# Side-chain chemistry of a minibinder against COP9 signalosome complex subunit 7a

The site considered here on COP9 signalosome complex subunit 7a poses a mixed chemical problem. A long helix exposes a largely hydrophobic face, while the loops and short helices beside it present charged side chains and backbone polar groups. A binder must cover the first surface without stranding the polar groups of the second. Every structure and outcome described below is a computational prediction, and none is a measurement.

Target sequence: MSAEVKVTGQNQEQFLLLAKSAKGAALATLIHQVLEAPGVYVFGELLDMPNVRELAESDFASTFRLLTVFAYGTYADYLAEARNLPPLTDAQKNKLRHLSVVTLAAKVKCIPYAVLLEALALRNVRQLEDLVIEAVYADVLRGSLDQRNQRLEVDYSIGRDIQRQDLSAIAQTLQEWCVGCEVVLSGIEEQVSRANQHKEQQLGLKQQIESEVANLKKTIKVTTAAAAAATSQDPEQHLTELREPASGTNQRQPSKKASKGKGLRGSAKIWSKSN

Starting binder sequence: QSIFERIAKILERLLKILKKIAKALAALGGSNGELLKIVQENIERIENFIKFLKRHDDDDDDDDDYKIINKLAELFQPLEKLHRFLKKFEKKLQ

Structure prediction before any mutation:
Amino acid sequence: MSAEVKVTGQNQEQFLLLAKSAKGAALATLIHQVLEAPGVYVFGELLDMPNVRELAESDFASTFRLLTVFAYGTYADYLAEARNLPPLTDAQKNKLRHLSVVTLAAKVKCIPYAVLLEALALRNVRQLEDLVIEAVYADVLRGSLDQRNQRLEVDYSIGRDIQRQDLSAIAQTLQEWCVGCEVVLSGIEEQVSRANQHKEQQLGLKQQIESEVANLKKTIKVTTAAAAAATSQDPEQHLTELREPASGTNQRQPSKKASKGKGLRGSAKIWSKSN
Amino acid sequence: QSIFERIAKILERLLKILKKIAKALAALGGSNGELLKIVQENIERIENFIKFLKRHDDDDDDDDDYKIINKLAELFQPLEKLHRFLKKFEKKLQ
């Protein structure tokens, strides 16, 4: 068995470099190697190279047409023109089937097995499921097989080469995504606004508590000073002042009155958020 | 023109929206860090594409359209994934 592991990504750049210097039969051979190469799913840059375009008017025109099918077409397109195209190797056939699934996944995210079997010219569900599992492992698509309902559910797929005629549809899709993202933005901004309102309410309640605590401290200080003045009625009153009595003797502690109805009950309000 | 100018304008609009989304996600904080990272990655992809497009607008080229189209293809799929993630996130907010 030959080596099966190939460097993806770097293979594509190396193929492009080799293609720049190749012509005729050598270039056609290189193209067939690219169509087998693992990890290479886009071919538009190769198609546009001047030496590759020259193949379209040469003895290798069928190779150019095959490359075009791999760029923009499907396995069904290959079968429709098979008389005028080179035969596919098993690796090339498998890649074109993967590309065909990608094209279907771009149209619909839930694809019945019957549609896939017909589009891929596969005879049985086992072959289809094996192909899809390979595509998932190759990172060509992400999704799941629903064997009970006989459908493929696609979450994501790679992109294919885009033709100029597809650009209007892409612009329309991008416009729709702008609208969708604006809706998402509005939802997020609403959540930020609610969080800010909650924070402002909490700060206001905290400031109210701090103000009420400060008022309670003033009340306690006055009451304590008055109580100290009353109990330190020193017969000699020698005690200087230090302790100097405030002359208010009627201030026993209005302890609960000074603050409870306003300060401490306000604490209960602060603890209770409306939402 | 051109369809590429139209696409560039749409992408610039999307870029502005995504930058606002990134700012709003940062303000929410919490467990939104992974989504924020994905948004920022796609902001960079869009910015790089717009820069690429402006460089290729310098000359009338005969086939540079294929390079623009290939770069657009590379951008389109990550943006679709991002849009799907953002829509799922929106449903969770409700």

The binder, a helical protein of 94 residues, lays its first and third helices along the target helix that includes Leu167 through Val192. Each design mutates the incumbent, the best binder so far, and is compared with it.

## A27E

Binder Ala27, late in the first helix, rests against target Val192. With glutamate there, predicted affinity is essentially unchanged. Glu27 keeps the same contact and finds no charged partner, so its carboxylate probably adds little. The starting binder remains the incumbent.

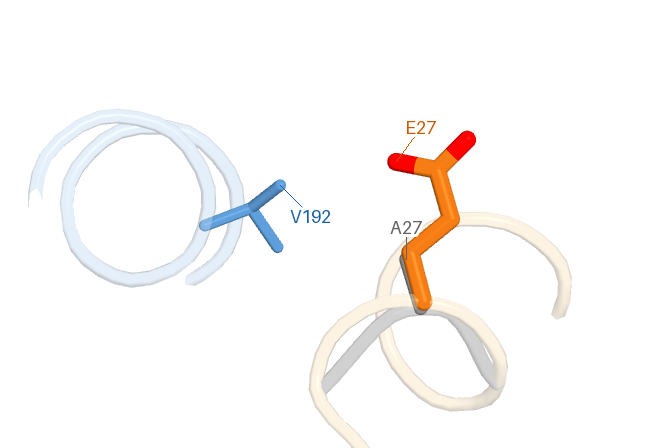
A27E beside target Val192, with the old binder laid onto the new pose, the old side chain gray, the new one orange and target residues blue. The close-ups each come from a single predicted structure, whose polar contacts are dashed; the text follows the consensus of the predictions, so the two can differ.

## L14P

Binder Leu14, midway along the first helix, packs against target Cys178 and Cys181. The proline mutant is expected to be a weaker binder and is discarded. Pro14 touches target Trp177 and Cys178 but not Cys181, and contacts shift along the helix, with binder Ile21 also leaving Cys181. Proline lacks the amide hydrogen that a helix needs, so local distortion probably compounds the loss of leucine's bulk.

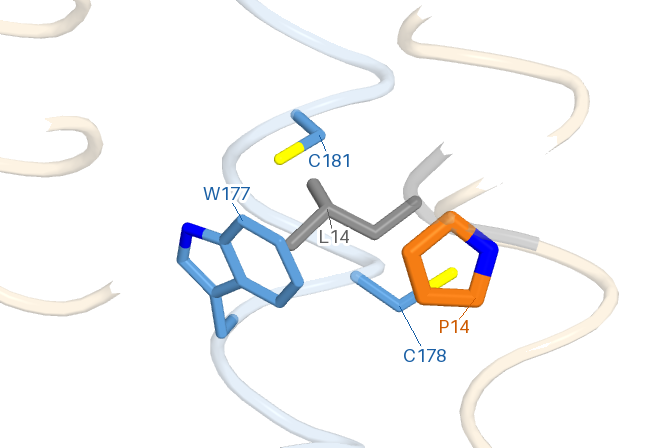
L14P with target Trp177, Cys178 and Cys181.

## N70R

Binder Asn70, in the third helix, only grazes target Gly44, Glu45 and Asp161. An arginine here scores level with the incumbent and is not retained. Arg70 packs on target Val42 and forms a salt bridge with Glu45, while binder Tyr66 and Gln77 gain hydrogen bonds to target Asp161 and Ser157. These additions may merely repay the cost of taking polar groups out of water.

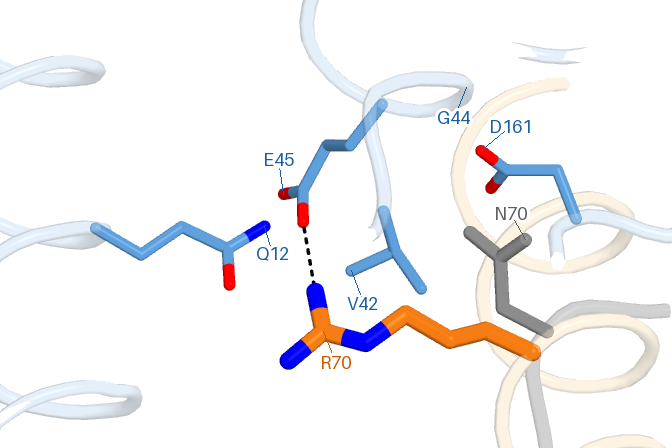
N70R near target Val42, Gly44, Glu45 and Asp161.

## Q77E

Further along the third helix, binder Gln77 lies against target Ile158. Changing it to glutamate has no appreciable effect on predicted affinity. Glu77 gives up that packing for a hydrogen bond to target Tyr156, apparently an even exchange, and the glutamine stays.

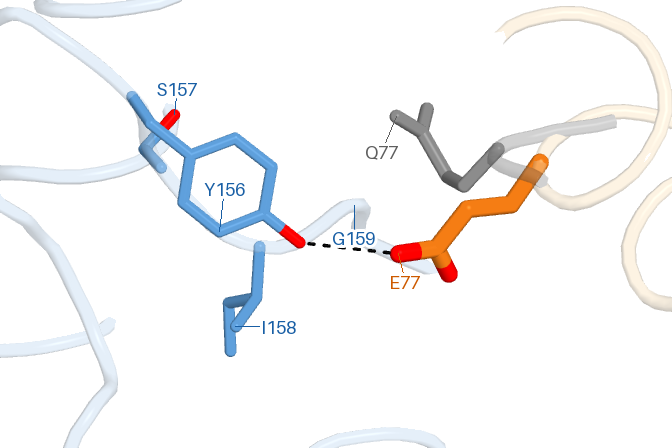
Q77E with target Tyr156, Ser157, Ile158 and Gly159.

## A24F

Binder Ala24, in the first helix, touches target Ile188. The phenylalanine design is predicted to bind about as well as the incumbent and is set aside. Its ring spreads over target Leu185, Ile188, Glu189 and Val192, but binder Ile7, Ile17 and Ile21 each give up some packing, even as the latter two find new partners. The bulk seems to redistribute contact along the helix without a net gain.

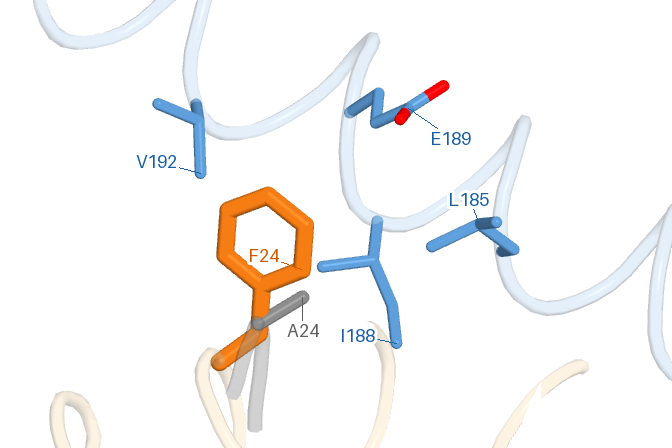
A24F with target Leu185, Ile188, Glu189 and Val192.

## H83R

Binder His83, in the third helix, packs against target Trp177. Arginine leaves predicted affinity where it was, and the histidine is kept. Arg83 lies on the same tryptophan, which suggests that either flat, nitrogen-rich group can cover the indole ring.

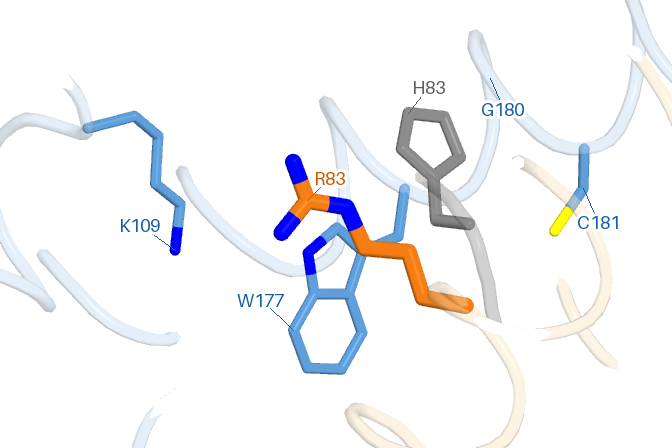
H83R with target Trp177 and nearby Lys109, Gly180 and Cys181.

## I7A

Early in the first helix, binder Ile7 contacts target Leu167 and Ala171. Trimmed to alanine, it gives a design that scores on a par with the incumbent, which stands. Ala7 has no stable target contact, and binder Ile69 slips off target Arg164. The contacts do not explain this tolerance, although binder Ile3, Phe4 and Ile10 still cover the same patch.

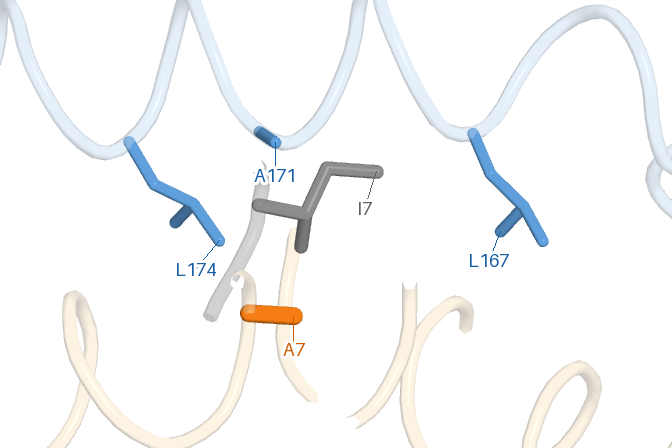
I7A with target Leu167, Ala171 and Leu174.

## I69Q

Binder Ile69, in the third helix, packs among target Ile162, Arg164 and Leu167. With glutamine in its place, predicted affinity neither rises nor falls appreciably. Gln69 loses the packing but hydrogen bonds to the backbone of target Ile162, which plausibly compensates. The mutation is not carried forward.

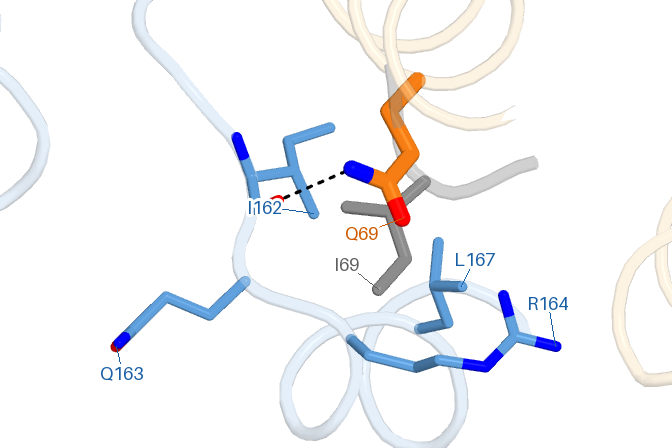
I69Q with target Ile162, Gln163, Arg164 and Leu167.

## I69R

The same binder isoleucine, in contact with target Ile162, Arg164 and Leu167, now becomes arginine. Predicted affinity rises, and this design becomes the incumbent. Arg69 hydrogen bonds to the target's Ile162 backbone, packs on Ile162 and Leu167, and reaches Asp48 to form a salt bridge. Nearby, binder Tyr66 gains a hydrogen bond to target Asp161, and binder Leu72 meets Ile162.

Since glutamine makes the backbone bond without benefit, the likely advantage is arginine's combination of an aliphatic stem that preserves packing and a charged tip that reaches the acid.

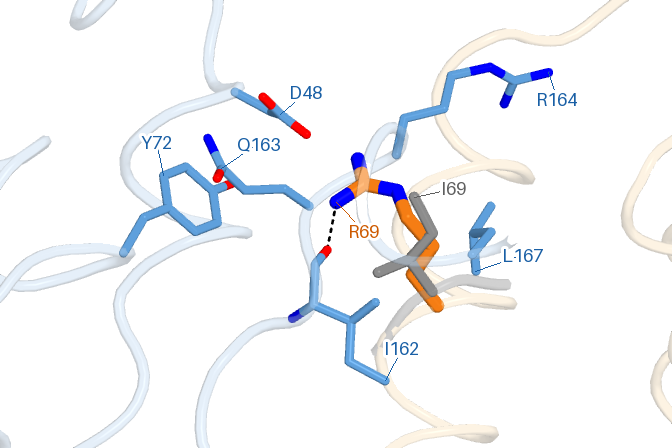
I69R with target Asp48, Ile162, Arg164 and Leu167.

## L11Y

Binder Leu11, in the first helix, sits against target Leu174. Tyrosine is expected to make neither a stronger nor a weaker binder, and is not adopted. Tyr11 touches the same leucine, so the larger ring appears to find no extra surface. Elsewhere, binder Gln77 gains packing on target Tyr156, and binder Leu93 loses a backbone hydrogen bond to target Gln191.

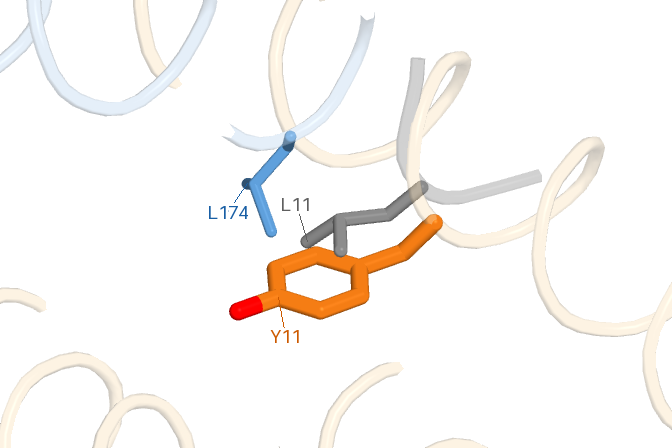
L11Y beside target Leu174.

## K51D

Binder Lys51 belongs to the second helix and has no persistent contact with the target. Reversing its charge with aspartate leaves predicted affinity much the same, presumably because Asp51 is also clear of the interface. Binder Arg69 picks up packing on target Arg164, but the incumbent holds.

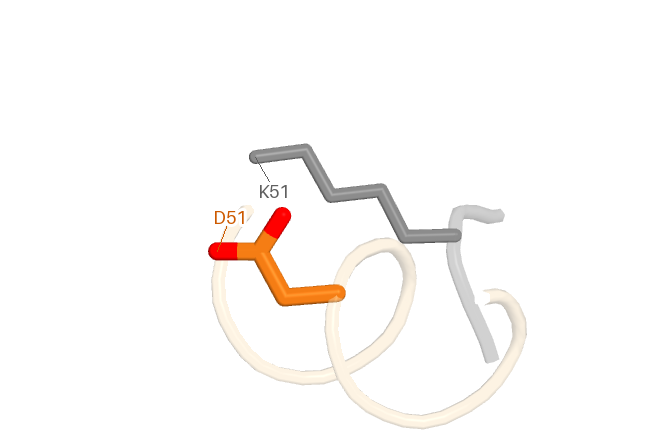
K51D, with no target residue close enough to be drawn.

## I38V

Binder Ile38, also in the second helix, likewise lacks a stable target contact. The valine design scores alongside the incumbent and goes no further. Val38 does not engage the target either, and although binder Leu93 regains a contact with target Gly187, removing a methyl group here seems immaterial.

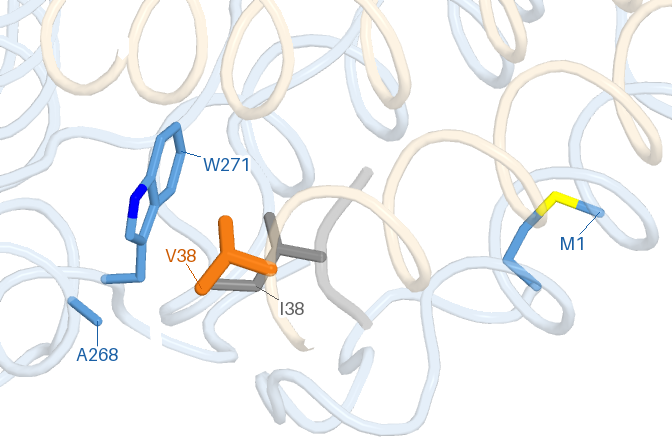
I38V with target Met1, Ala268 and Trp271.

## K20M

In the first helix, binder Lys20 leans on target Leu185. Methionine makes no clear difference to predicted affinity, so the lysine remains. Met20 keeps the contact, and binder Leu93 again touches target Gly187. The hydrocarbon portion of lysine probably already supplies what methionine offers.

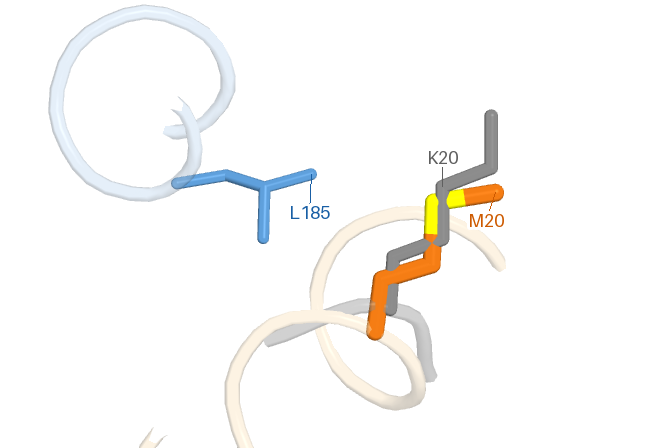
K20M beside target Leu185.

## N70R

In the incumbent, which now carries Arg69, binder Asn70 makes no lasting target contact, and it is again replaced by arginine. Predicted affinity rises sharply, and the double mutant takes over as incumbent. Arg70 packs on target Val42 as before, but now forms its salt bridge with Asp161 and hydrogen bonds to the backbone of Gly159. Binder Asp65 and Arg69 gain packing on target Arg164, and binder Tyr66 on Asp161, while Arg69 loses its packing on Ile162.

The same mutation was neutral beside Ile69, so its benefit depends on the neighboring residue. One reading is that Arg69, by pairing with target Asp48, makes nearby Glu45 less attractive and steers Arg70 toward the target loop. The adjacent arginines then fasten that loop at both Gly159 and Ile162.

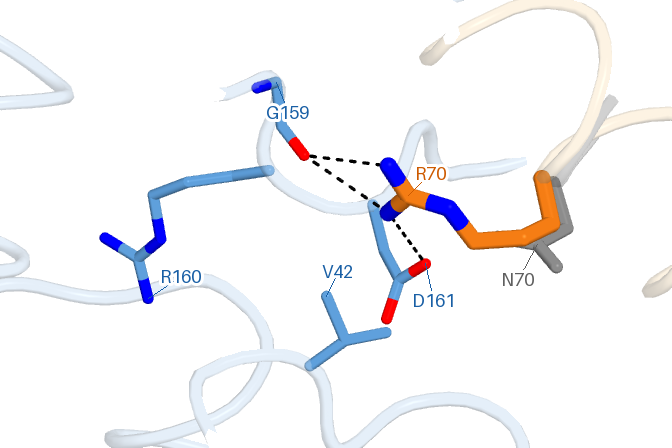
N70R with target Val42, Gly159, Arg160 and Asp161.

## A27E

Binder Ala27 still touches target Val192 in the double mutant, and is again changed to glutamate. The design scores about even with the incumbent and is dropped. Glu27 contacts only the valine, as it did earlier, suggesting that this distant position is insensitive to the new arginines.

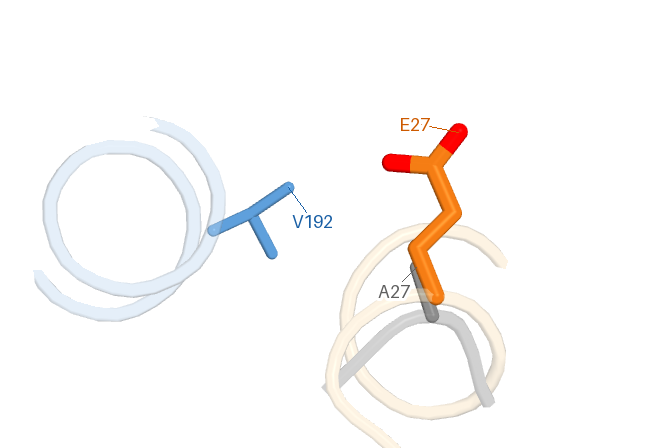
A27E beside target Val192.

## R84W

Binder Arg84, in the third helix, hydrogen bonds to the backbone of target Asp155 and packs on target Lys109, despite their shared positive charge. With tryptophan substituted, predicted affinity falls, and the incumbent is kept. Trp84 holds no steady contact with the target, and binder Lys81 loses its salt bridge to Asp155. Any relief of charge repulsion is apparently outweighed by the loss of these attachments.

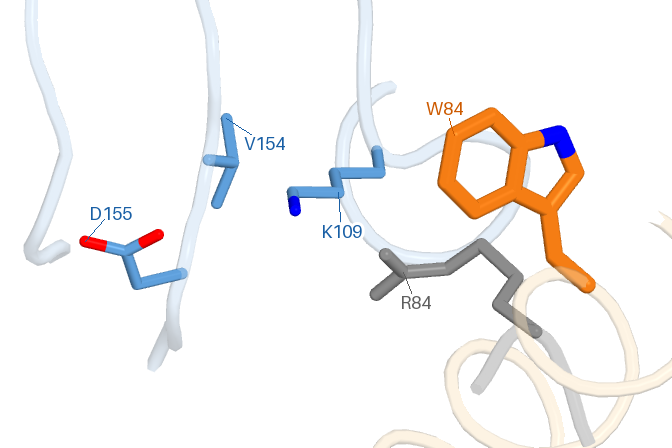
R84W with target Lys109, Val154 and Asp155.

## The best design

The best design overall is I69R/N70R. It is expected to be a much stronger binder than the starting sequence, and its interface is predicted with confidence.

Final binder sequence: QSIFERIAKILERLLKILKKIAKALAALGGSNGELLKIVQENIERIENFIKFLKRHDDDDDDDDDYKIRRKLAELFQPLEKLHRFLKKFEKKLQ

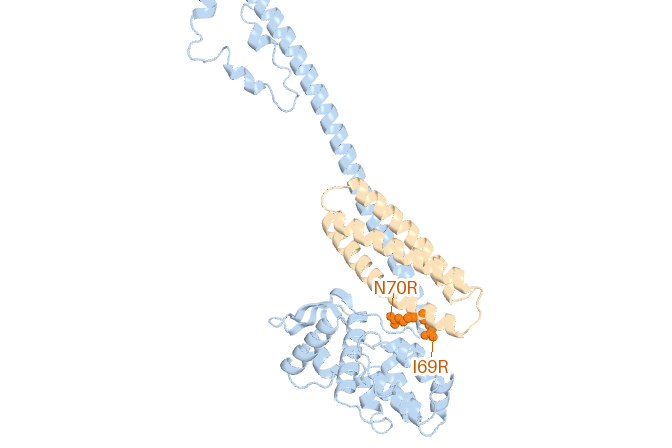
The whole final complex, with the target pale blue, the binder pale orange and the side chains that differ from the start as orange spheres.

## What the target wants from a binder

The predictions favor a nonpolar face laid along the long target helix. In the models, binder Ile10, Leu14, Ile17, Ile21, Leu28, Phe76, Leu79, Phe89 and Leu93 supply much of it, although of these only Leu14 was mutated. Binder positions 7, 11, 20, 24, 27, 77 and 83 tolerate the substitutions tried, and added hydrophobic bulk at 11, 20 or 24 brings no predicted gain.

The modelled improvement comes from the polar flank. It calls for long, cationic hydrogen-bond donors at binder positions 69 and 70 together, with Arg69 reaching target Asp48 and the Ile162 backbone, and Arg70 reaching Asp161 and the Gly159 backbone. Binder Arg84 is worth keeping for its bond to the target's Asp155 backbone. The predictions argue against proline at position 14, within the first helix, and against exchanging Arg84 for tryptophan. They also caution against dismissing a mutation that is neutral alone, since a change in its neighbor can give it a different partner.